# Fitting a minibinder to a DUF2059 domain-containing protein

The surface covered by the binder was mostly helical, with methionine, leucine and aromatic side chains interspersed with a few polar ones. It belonged to the target, a DUF2059 domain-containing protein from Bacteroidota.

Target sequence: MKKIILLSALFIFSINTFSQTTTNQEHVKSLLEVMGSGKLGVQMMENLIAVYKKSLPEVPDQFWKEFMSEVNSDTLINLMVPIYSKHFTDEEVVGLIEFYKGPLGKKIVEKMPLITQESYMVGEAWGKKLSEQAIKKLVEKGYISADEKKE

Starting minibinder, 92 residues: SKKLVKLFKETIKEPAKFSGDPEAKEKIDEIADDLEKEAKDKDGDDLEDALEIKDDLMKKFLKKFPNIPPEQAIVFAAGLGFVIVIVVYSNS

Folding the sequences together gives this model.
Amino acid sequence: MKKIILLSALFIFSINTFSQTTTNQEHVKSLLEVMGSGKLGVQMMENLIAVYKKSLPEVPDQFWKEFMSEVNSDTLINLMVPIYSKHFTDEEVVGLIEFYKGPLGKKIVEKMPLITQESYMVGEAWGKKLSEQAIKKLVEKGYISADEKKE
Amino acid sequence: SKKLVKLFKETIKEPAKFSGDPEAKEKIDEIADDLEKEAKDKDGDDLEDALEIKDDLMKKFLKKFPNIPPEQAIVFAAGLGFVIVIVVYSNS
Repeated sequence: MKKIILLSALFIFSINTFSQTTTNQEHVKSLLEVMGSGKLGVQMMENLIAVYKKSLPEVPDQFWKEFMSEVNSDTLINLMVPIYSKHFTDEEVVGLIEFYKGPLGKKIVEKMPLITQESYMVGEAWGKKLSEQAIKKLVEKGYISADEKKE
Repeated sequence: SKKLVKLFKETIKEPAKFSGDPEAKEKIDEIADDLEKEAKDKDGDDLEDALEIKDDLMKKFLKKFPNIPPEQAIVFAAGLGFVIVIVVYSNS
């Protein structure tokens, strides 16, 4: 009787652990797909490679082709699945899927790259303004000269 | 070398553009200044020094951009790894 109760407890524990893990990973992949995470990652890699190609003209085009042959949305998503699985419960993942499939979630996925790009441009302009204001004050206080800089 | 520092600087700019942080330019400039100072005391063509610079750069970037999405973090890390490979290739 004690051995049967112990075996039943071990079986129940094993079932719960296995079921949680399997469901969480497949749902996480679906979440990352609807968030557009793979496409954003591939786009960023393409932009970075374009910058590197310009900086390294001596590197053959075939190198870049082979480098990029392993970069795709599905590969990038699969790398992220175990990371998200550690930090979100399955219920939270399912809720996020429903949000991103809805009209607000779709708008976020569509607009966030544009908002991000515009935010960077605003920050760049603001940093320039702050620098010019600080330089003007240093000149007024005599810490530096008013000479135009060559850079 | 100066090429390694230039490539590291370019590597941090791309994910910072995708961060959505309005202070991204200032944060990048601070990281770049720290990188320049560190590189003066080290040989960027030496693999061990290049790896140390890479690790320090990664720590500083993630501290200043703690909310970077994982897909951007993965691409950023791949970019750092690429720069290290170029250092090894250039020394062979």

Binder helix 1 ran along target M44, L48, V51, Y52 and L56, and helix 2 met target Y120 and E124. Helix 4 stretched from target S37, G41 and M80 to an aromatic cluster of Y52, F63, W64 and F67.

All structures and changes in binding described here were predicted, not measured. Each mutant carried substitutions in the binder and was compared with the parent, the best design up to that point.

## 1. E71R

With E71R, computed binding went down sharply. Binder E71 had rested against target S37, G41 and M80, whereas the mutant could not be placed reliably on the target. The longer, positively charged arginine probably did not suit this site.

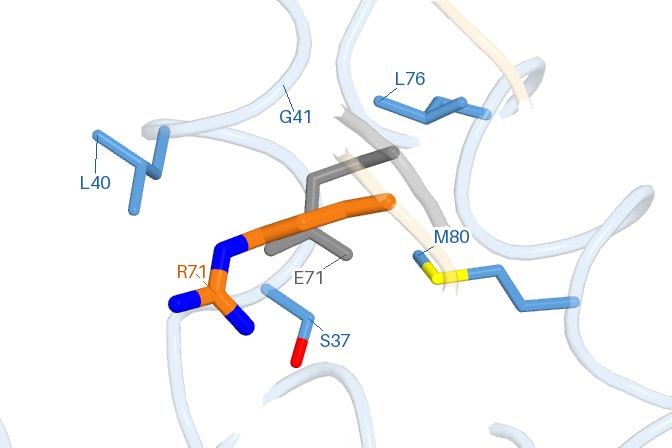
E71R, with the old side chain in gray, the new one in orange, and target S37, L40, G41, L76 and M80 in blue. Dashes in these pictures mark polar contacts in a single prediction; the text follows the consensus of the predictions, so the two can differ.

## 2. I74M+V75Y

I74M+V75Y came out behind in the prediction. Binder I74 had touched target L79, and binder V75 had nestled against target G41, M44 and M45. No dependable binding mode emerged for the mutant. Tyrosine may have overfilled the valine's space, although the methionine could also have contributed.

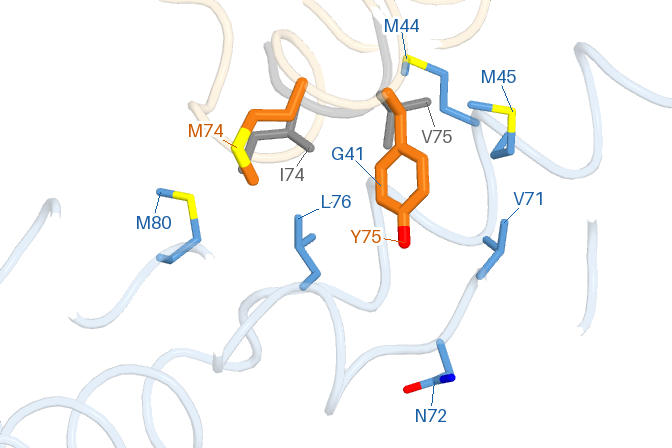
V75Y and I74M, shown with target G41, M44, M45, L76 and M80.

## 3. G20N

G20N was predicted to be harmless but no improvement, and was not kept. This binder loop position grazed target T116 and S119 before and after, with asparagine also brushing I115. Such glancing contacts apparently counted for little.

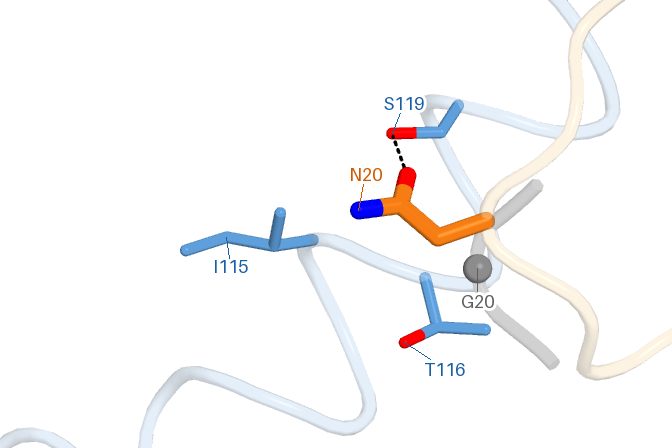
G20N beside target I115, T116 and S119.

## 4. Q72F

The modelled interface improved with Q72F. Glutamine had lain against target M44; phenylalanine kept that contact and also reached target L40. A nonpolar ring plausibly covered these hydrophobic side chains better than an amide could. This mutant became the parent.

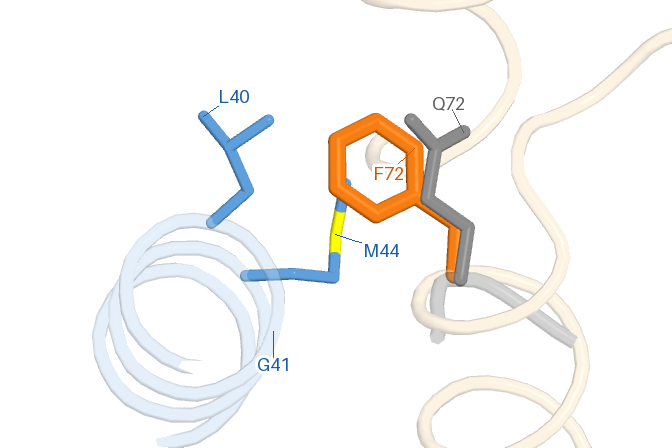
Q72F with target L40, G41 and M44.

## 5. K3S+P22K

K3S+P22K was predicted to impair binding severely. Binder K3 had contacted target L56 and formed a salt bridge with E58, while binder P22 had only skimmed target G123 and W126. The mutant's placement was uncertain. Losing the charge pair, losing the loop's rigid proline, or both could have been responsible.

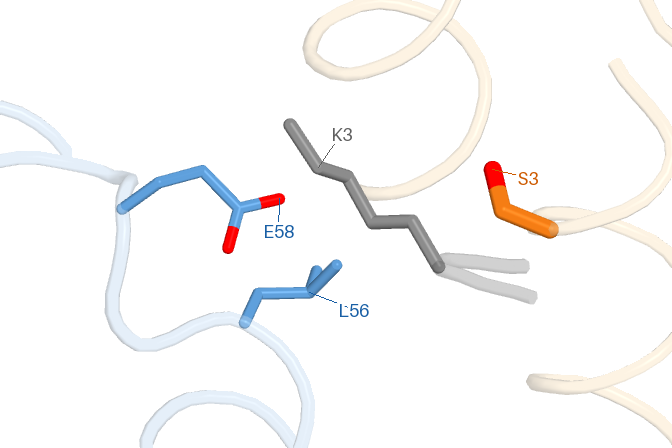
K3S with target L56 and E58.

## 6. E10L+E71Q

Computed binding went up with E10L+E71Q, and both substitutions joined F72 in the parent. Binder position 10 still met target V51, and position 71 still met target S37, G41 and M80. Nearby, binder P70 gained contact with target M80 and Y84. Removing charges from largely nonpolar surroundings may have made burial less costly, but neither substitution was tested alone.

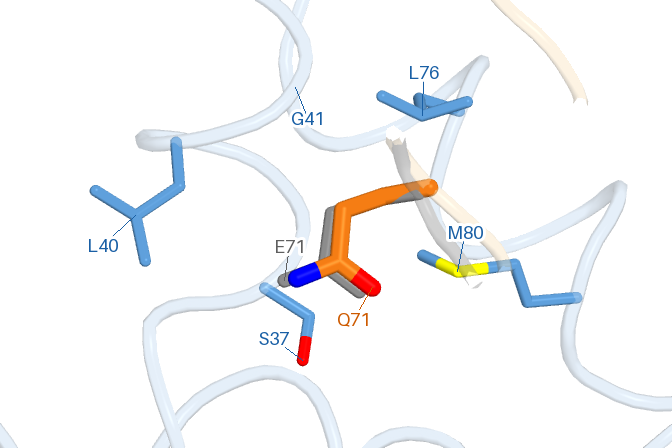
E71Q among target S37, L40, G41, L76 and M80.

## 7. Q71R+F72Q

Q71R+F72Q fell far behind in the prediction. Binder Q71 had covered target S37, G41 and M80, and F72 had covered target L40, G41 and M44; the mutant yielded no trustworthy complex. This agreed with the single mutants, in which arginine at 71 was disfavored and phenylalanine outperformed glutamine at 72.

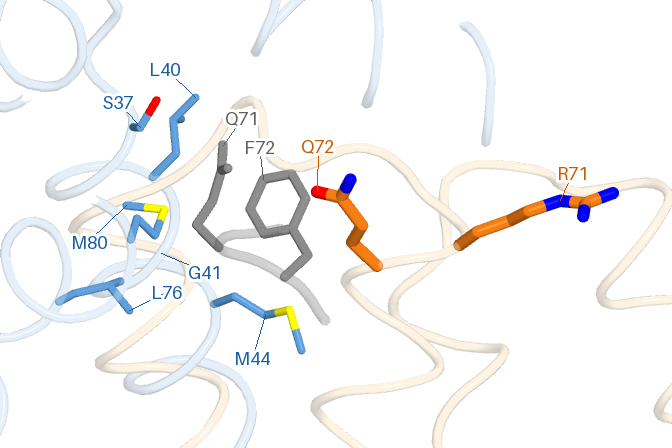
F72Q and Q71R laid onto the parent's pose, with target S37, L40, G41, M44, L76 and M80.

## 8. S19T+Q71E

The modelled interface deteriorated with S19T+Q71E. Binder position 19 remained at the fringe of target T116, and glutamate kept the same partners as glutamine, while target M80 exchanged contact with binder P70 for I74. Together with mutant 6, this suggested a preference for a neutral amide at 71, although both comparisons included a second substitution.

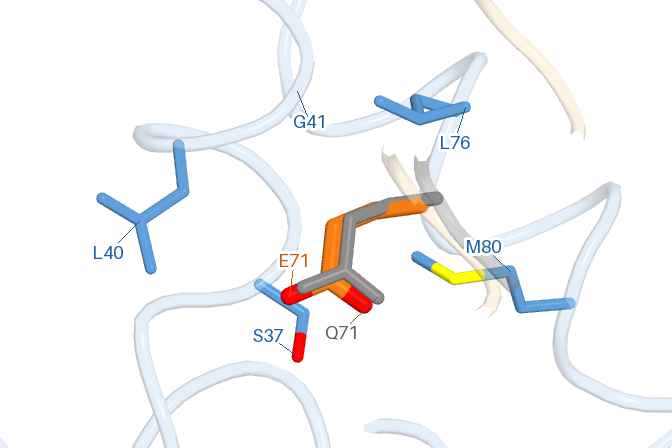
Q71E with target S37, L40, G41, L76 and M80.

## 9. L7Y+Q71L

L7Y+Q71L was predicted to be very harmful. Tyrosine kept the contact with target L56 and added a hydrogen bond to the backbone of S55; leucine added target L76 to the partners of position 71. Elsewhere, however, binder K3 lost its salt bridge to target E58, and binder I74 and V75 parted from target L76 and G41, respectively. The local gains may have come at the expense of the surrounding fit.

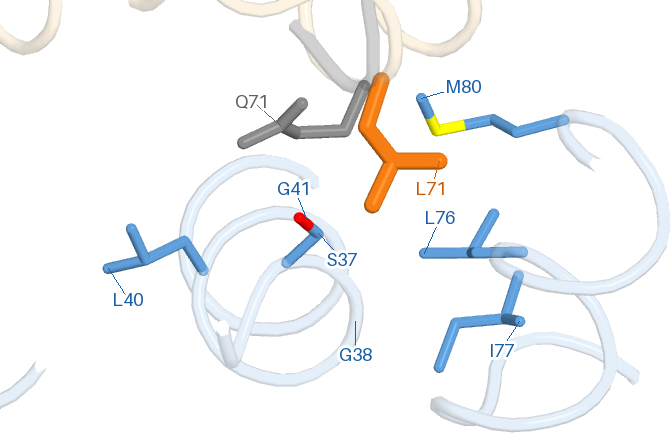
Q71L amid target S37, G41, L76, I77 and M80.

## 10. P22G

With P22G, computed binding went down. Proline had lightly touched target S119 and G123, and glycine was similarly marginal near G123 and E124. Binder P70 also lost contact with target M80 and Y84. Because proline restricts a backbone and glycine frees it, P22 may have mattered chiefly by shaping its loop.

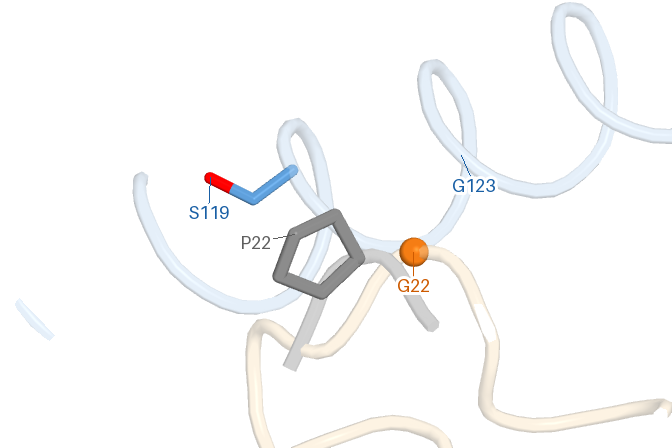
P22G near target S119 and G123.

## 11. L10F+F82W

The modelled interface deteriorated greatly with L10F+F82W. Binder L10 had sat firmly on target V51, which phenylalanine only grazed. Binder F82 had engaged target Y52, L56, F63, W64 and F67, of which tryptophan retained just F63 and F67. The larger side chains seemed to fit poorly, though their effects could not be separated.

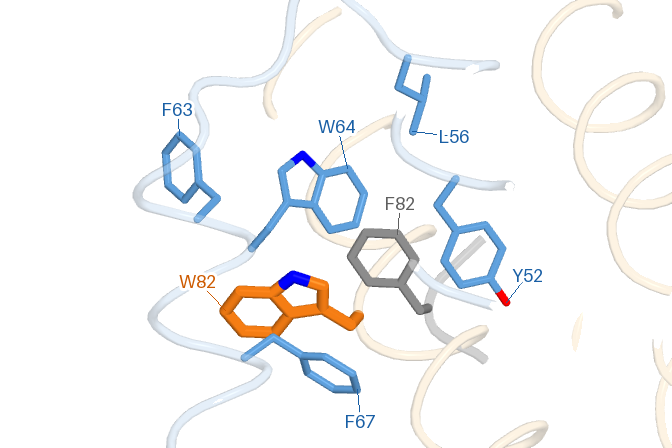
F82W with target Y52, L56, F63, W64 and F67.

## 12. G20T+K25Y

G20T+K25Y was predicted to impair binding. Threonine pressed against target T116, which glycine had scarcely reached, and tyrosine extended the lysine's contact with target E124 to G123 and G127. Meanwhile binder A24, F72 and I74 lost contact with target Y120, G41 and L76, respectively. Added bulk here may have disturbed packing elsewhere.

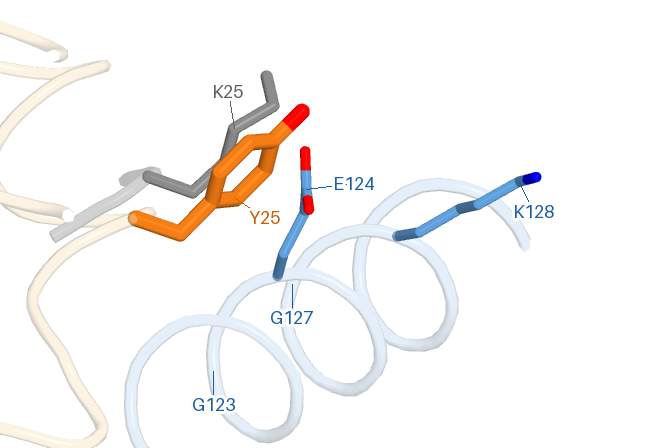
K25Y alongside target G123, E124, G127 and K128.

## 13. P15A+F18Y

P15A+F18Y came out ahead in the prediction and became the parent. Tyrosine preserved the ring's contact with target M44 and added a hydrogen bond to target N47, while binder K6 gained one to target S55. Alanine touched M44 less than proline had, but generally suits a helix better. Either the new hydrogen bonding or a more regular helix 1 could explain the gain.

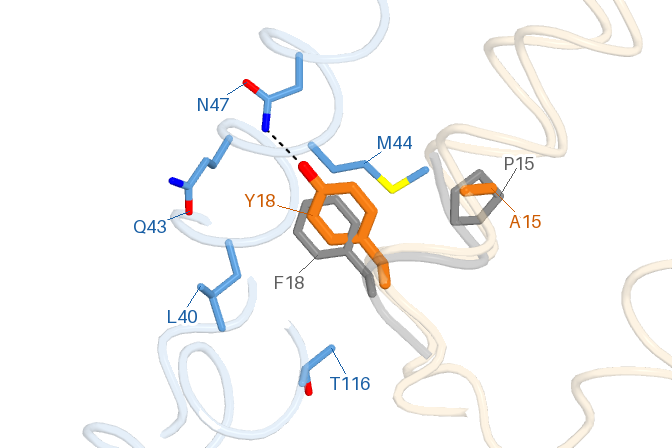
F18Y and P15A with target L40, Q43, M44, N47 and T116.

## 14. K3R+K25P

K3R+K25P left computed binding about level, so the parent stayed. Arginine preserved the salt bridge to target E58. Binder K25 had no consistent partner in this parent, whereas proline lay against target Y120, G123 and E124. The hydrogen bond from binder K6 to target S55 disappeared.

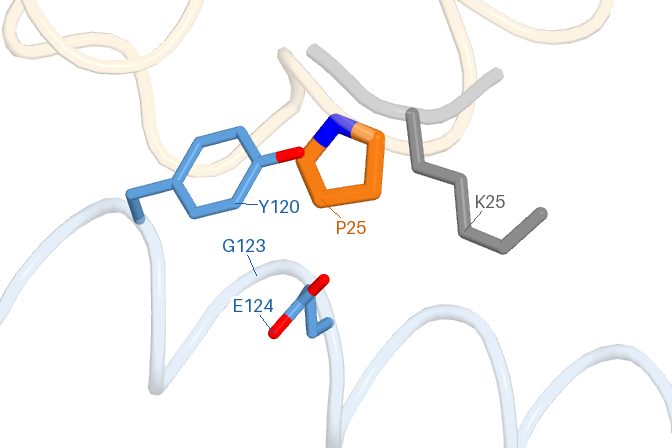
K25P with target Y120, G123 and E124.

## 15. F8M+K25P

F8M+K25P was predicted to be harmless, without benefit, and was not adopted. Neither residue at binder position 8 engaged the target consistently, and proline again met target Y120, G123 and E124. In two different pairings, then, that extra packing had brought no net gain.

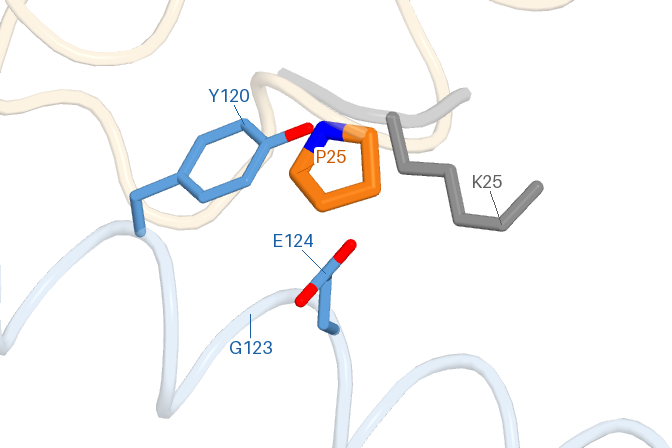
K25P in this mutant, beside target Y120, G123 and E124.

## 16. K3V+A16L

Computed binding went down with K3V+A16L. Valine gave up the lysine's salt bridge to target E58 and found no lasting partner, while leucine, like alanine, hardly reached target Y120. The lost charge pair was a plausible cause, consistent with mutants 5 and 14, but position 3 was never changed alone.

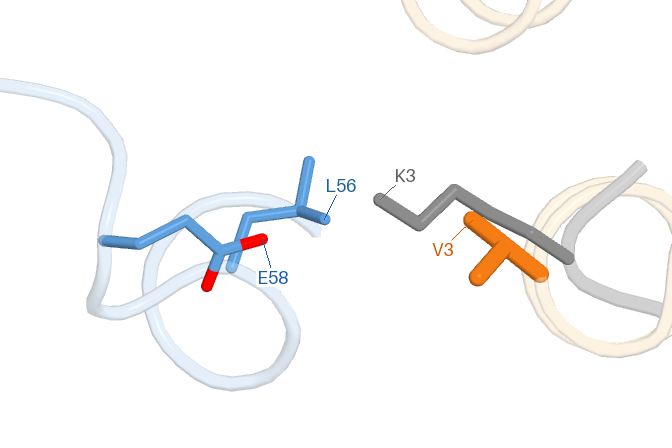
K3V near target L56 and E58.

## 17. F72I+F82N

F72I+F82N came out roughly even in the prediction and was not carried forward. Isoleucine still covered target L40 and M44, though not G41. Asparagine kept target F63 and F67 but lost Y52, L56 and W64. The contacts did not explain this tolerance. Tryptophan had lost the same partners in mutant 11, so that loss alone was unlikely to account for the steep decline there.

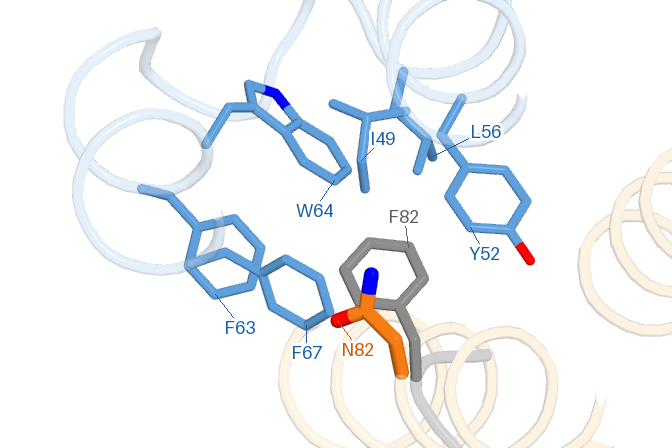
F82N among target I49, Y52, L56, F63, W64 and F67.

## 18. P70Y+Q71M

P70Y+Q71M was predicted to be strongly harmful. Tyrosine kept target M80 but traded Y84 for I83; methionine kept target S37 and G41 but traded M80 for L76. The binder shifted on the target, and its F72 and I74 lost contact with target G41 and L76, respectively. This end of helix 4 apparently could not accommodate the pair in its former position.

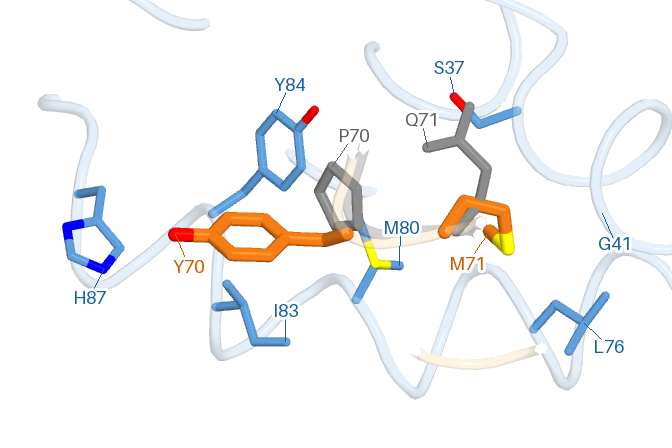
Q71M and P70Y with target S37, G41, L76, M80, I83 and Y84.

## The resulting design

The best design overall was mutant 13, carrying E10L+P15A+F18Y+E71Q+Q72F. It came out far ahead of the starting design in the prediction, and its interface was modelled with confidence.

Final sequence: SKKLVKLFKLTIKEAAKYSGDPEAKEKIDEIADDLEKEAKDKDGDDLEDALEIKDDLMKKFLKKFPNIPPQFAIVFAAGLGFVIVIVVYSNS

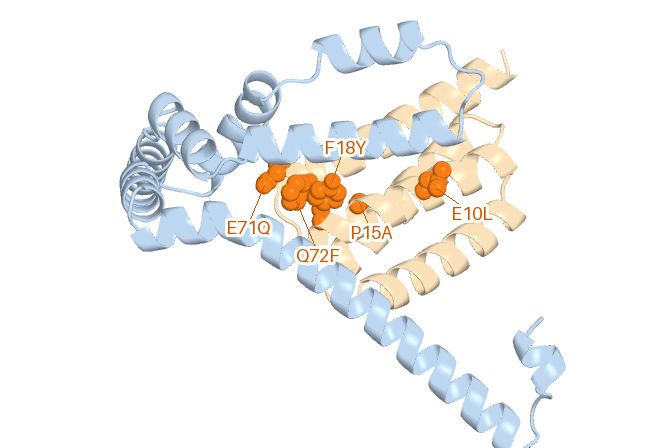
The whole final complex, with the target in pale blue, the binder in pale orange and the side chains that differ from the start as orange spheres.

## What this target wants from a binder

On binder helix 4, the predictions favored a hydrophobic side chain at 72 over target L40 and M44, the only gain traced to a single substitution. They appeared to prefer neutral glutamine at 71, with compact P70 and V75 nearby. Further along, the backbone of binder G79 hydrogen-bonded to target Y52, and binder F82, V83 and I86 met the target's aromatic cluster, although asparagine at 82 was tolerated alongside F72I.

On helix 1, the favored combination placed a positive charge at 3 opposite target E58, leucines at 7 and 10 against target L56 and V51, and a threonine at 11 hydrogen-bonded to target Y52. It also paired alanine at 15 with a tyrosine at 18 that reached both target M44 and N47.

The clearest things to avoid in the binder were arginine at 71 and glycine at 22, each predicted to be harmful alone. Double mutants also argued against removing the charge at 3 or introducing larger aromatic residues at 7, 10, 25, 70, 75 or 82. Overall, the predictions favored matching the chemistry of this surface while preserving the existing fit, and extra contacts alone were no assurance of a gain.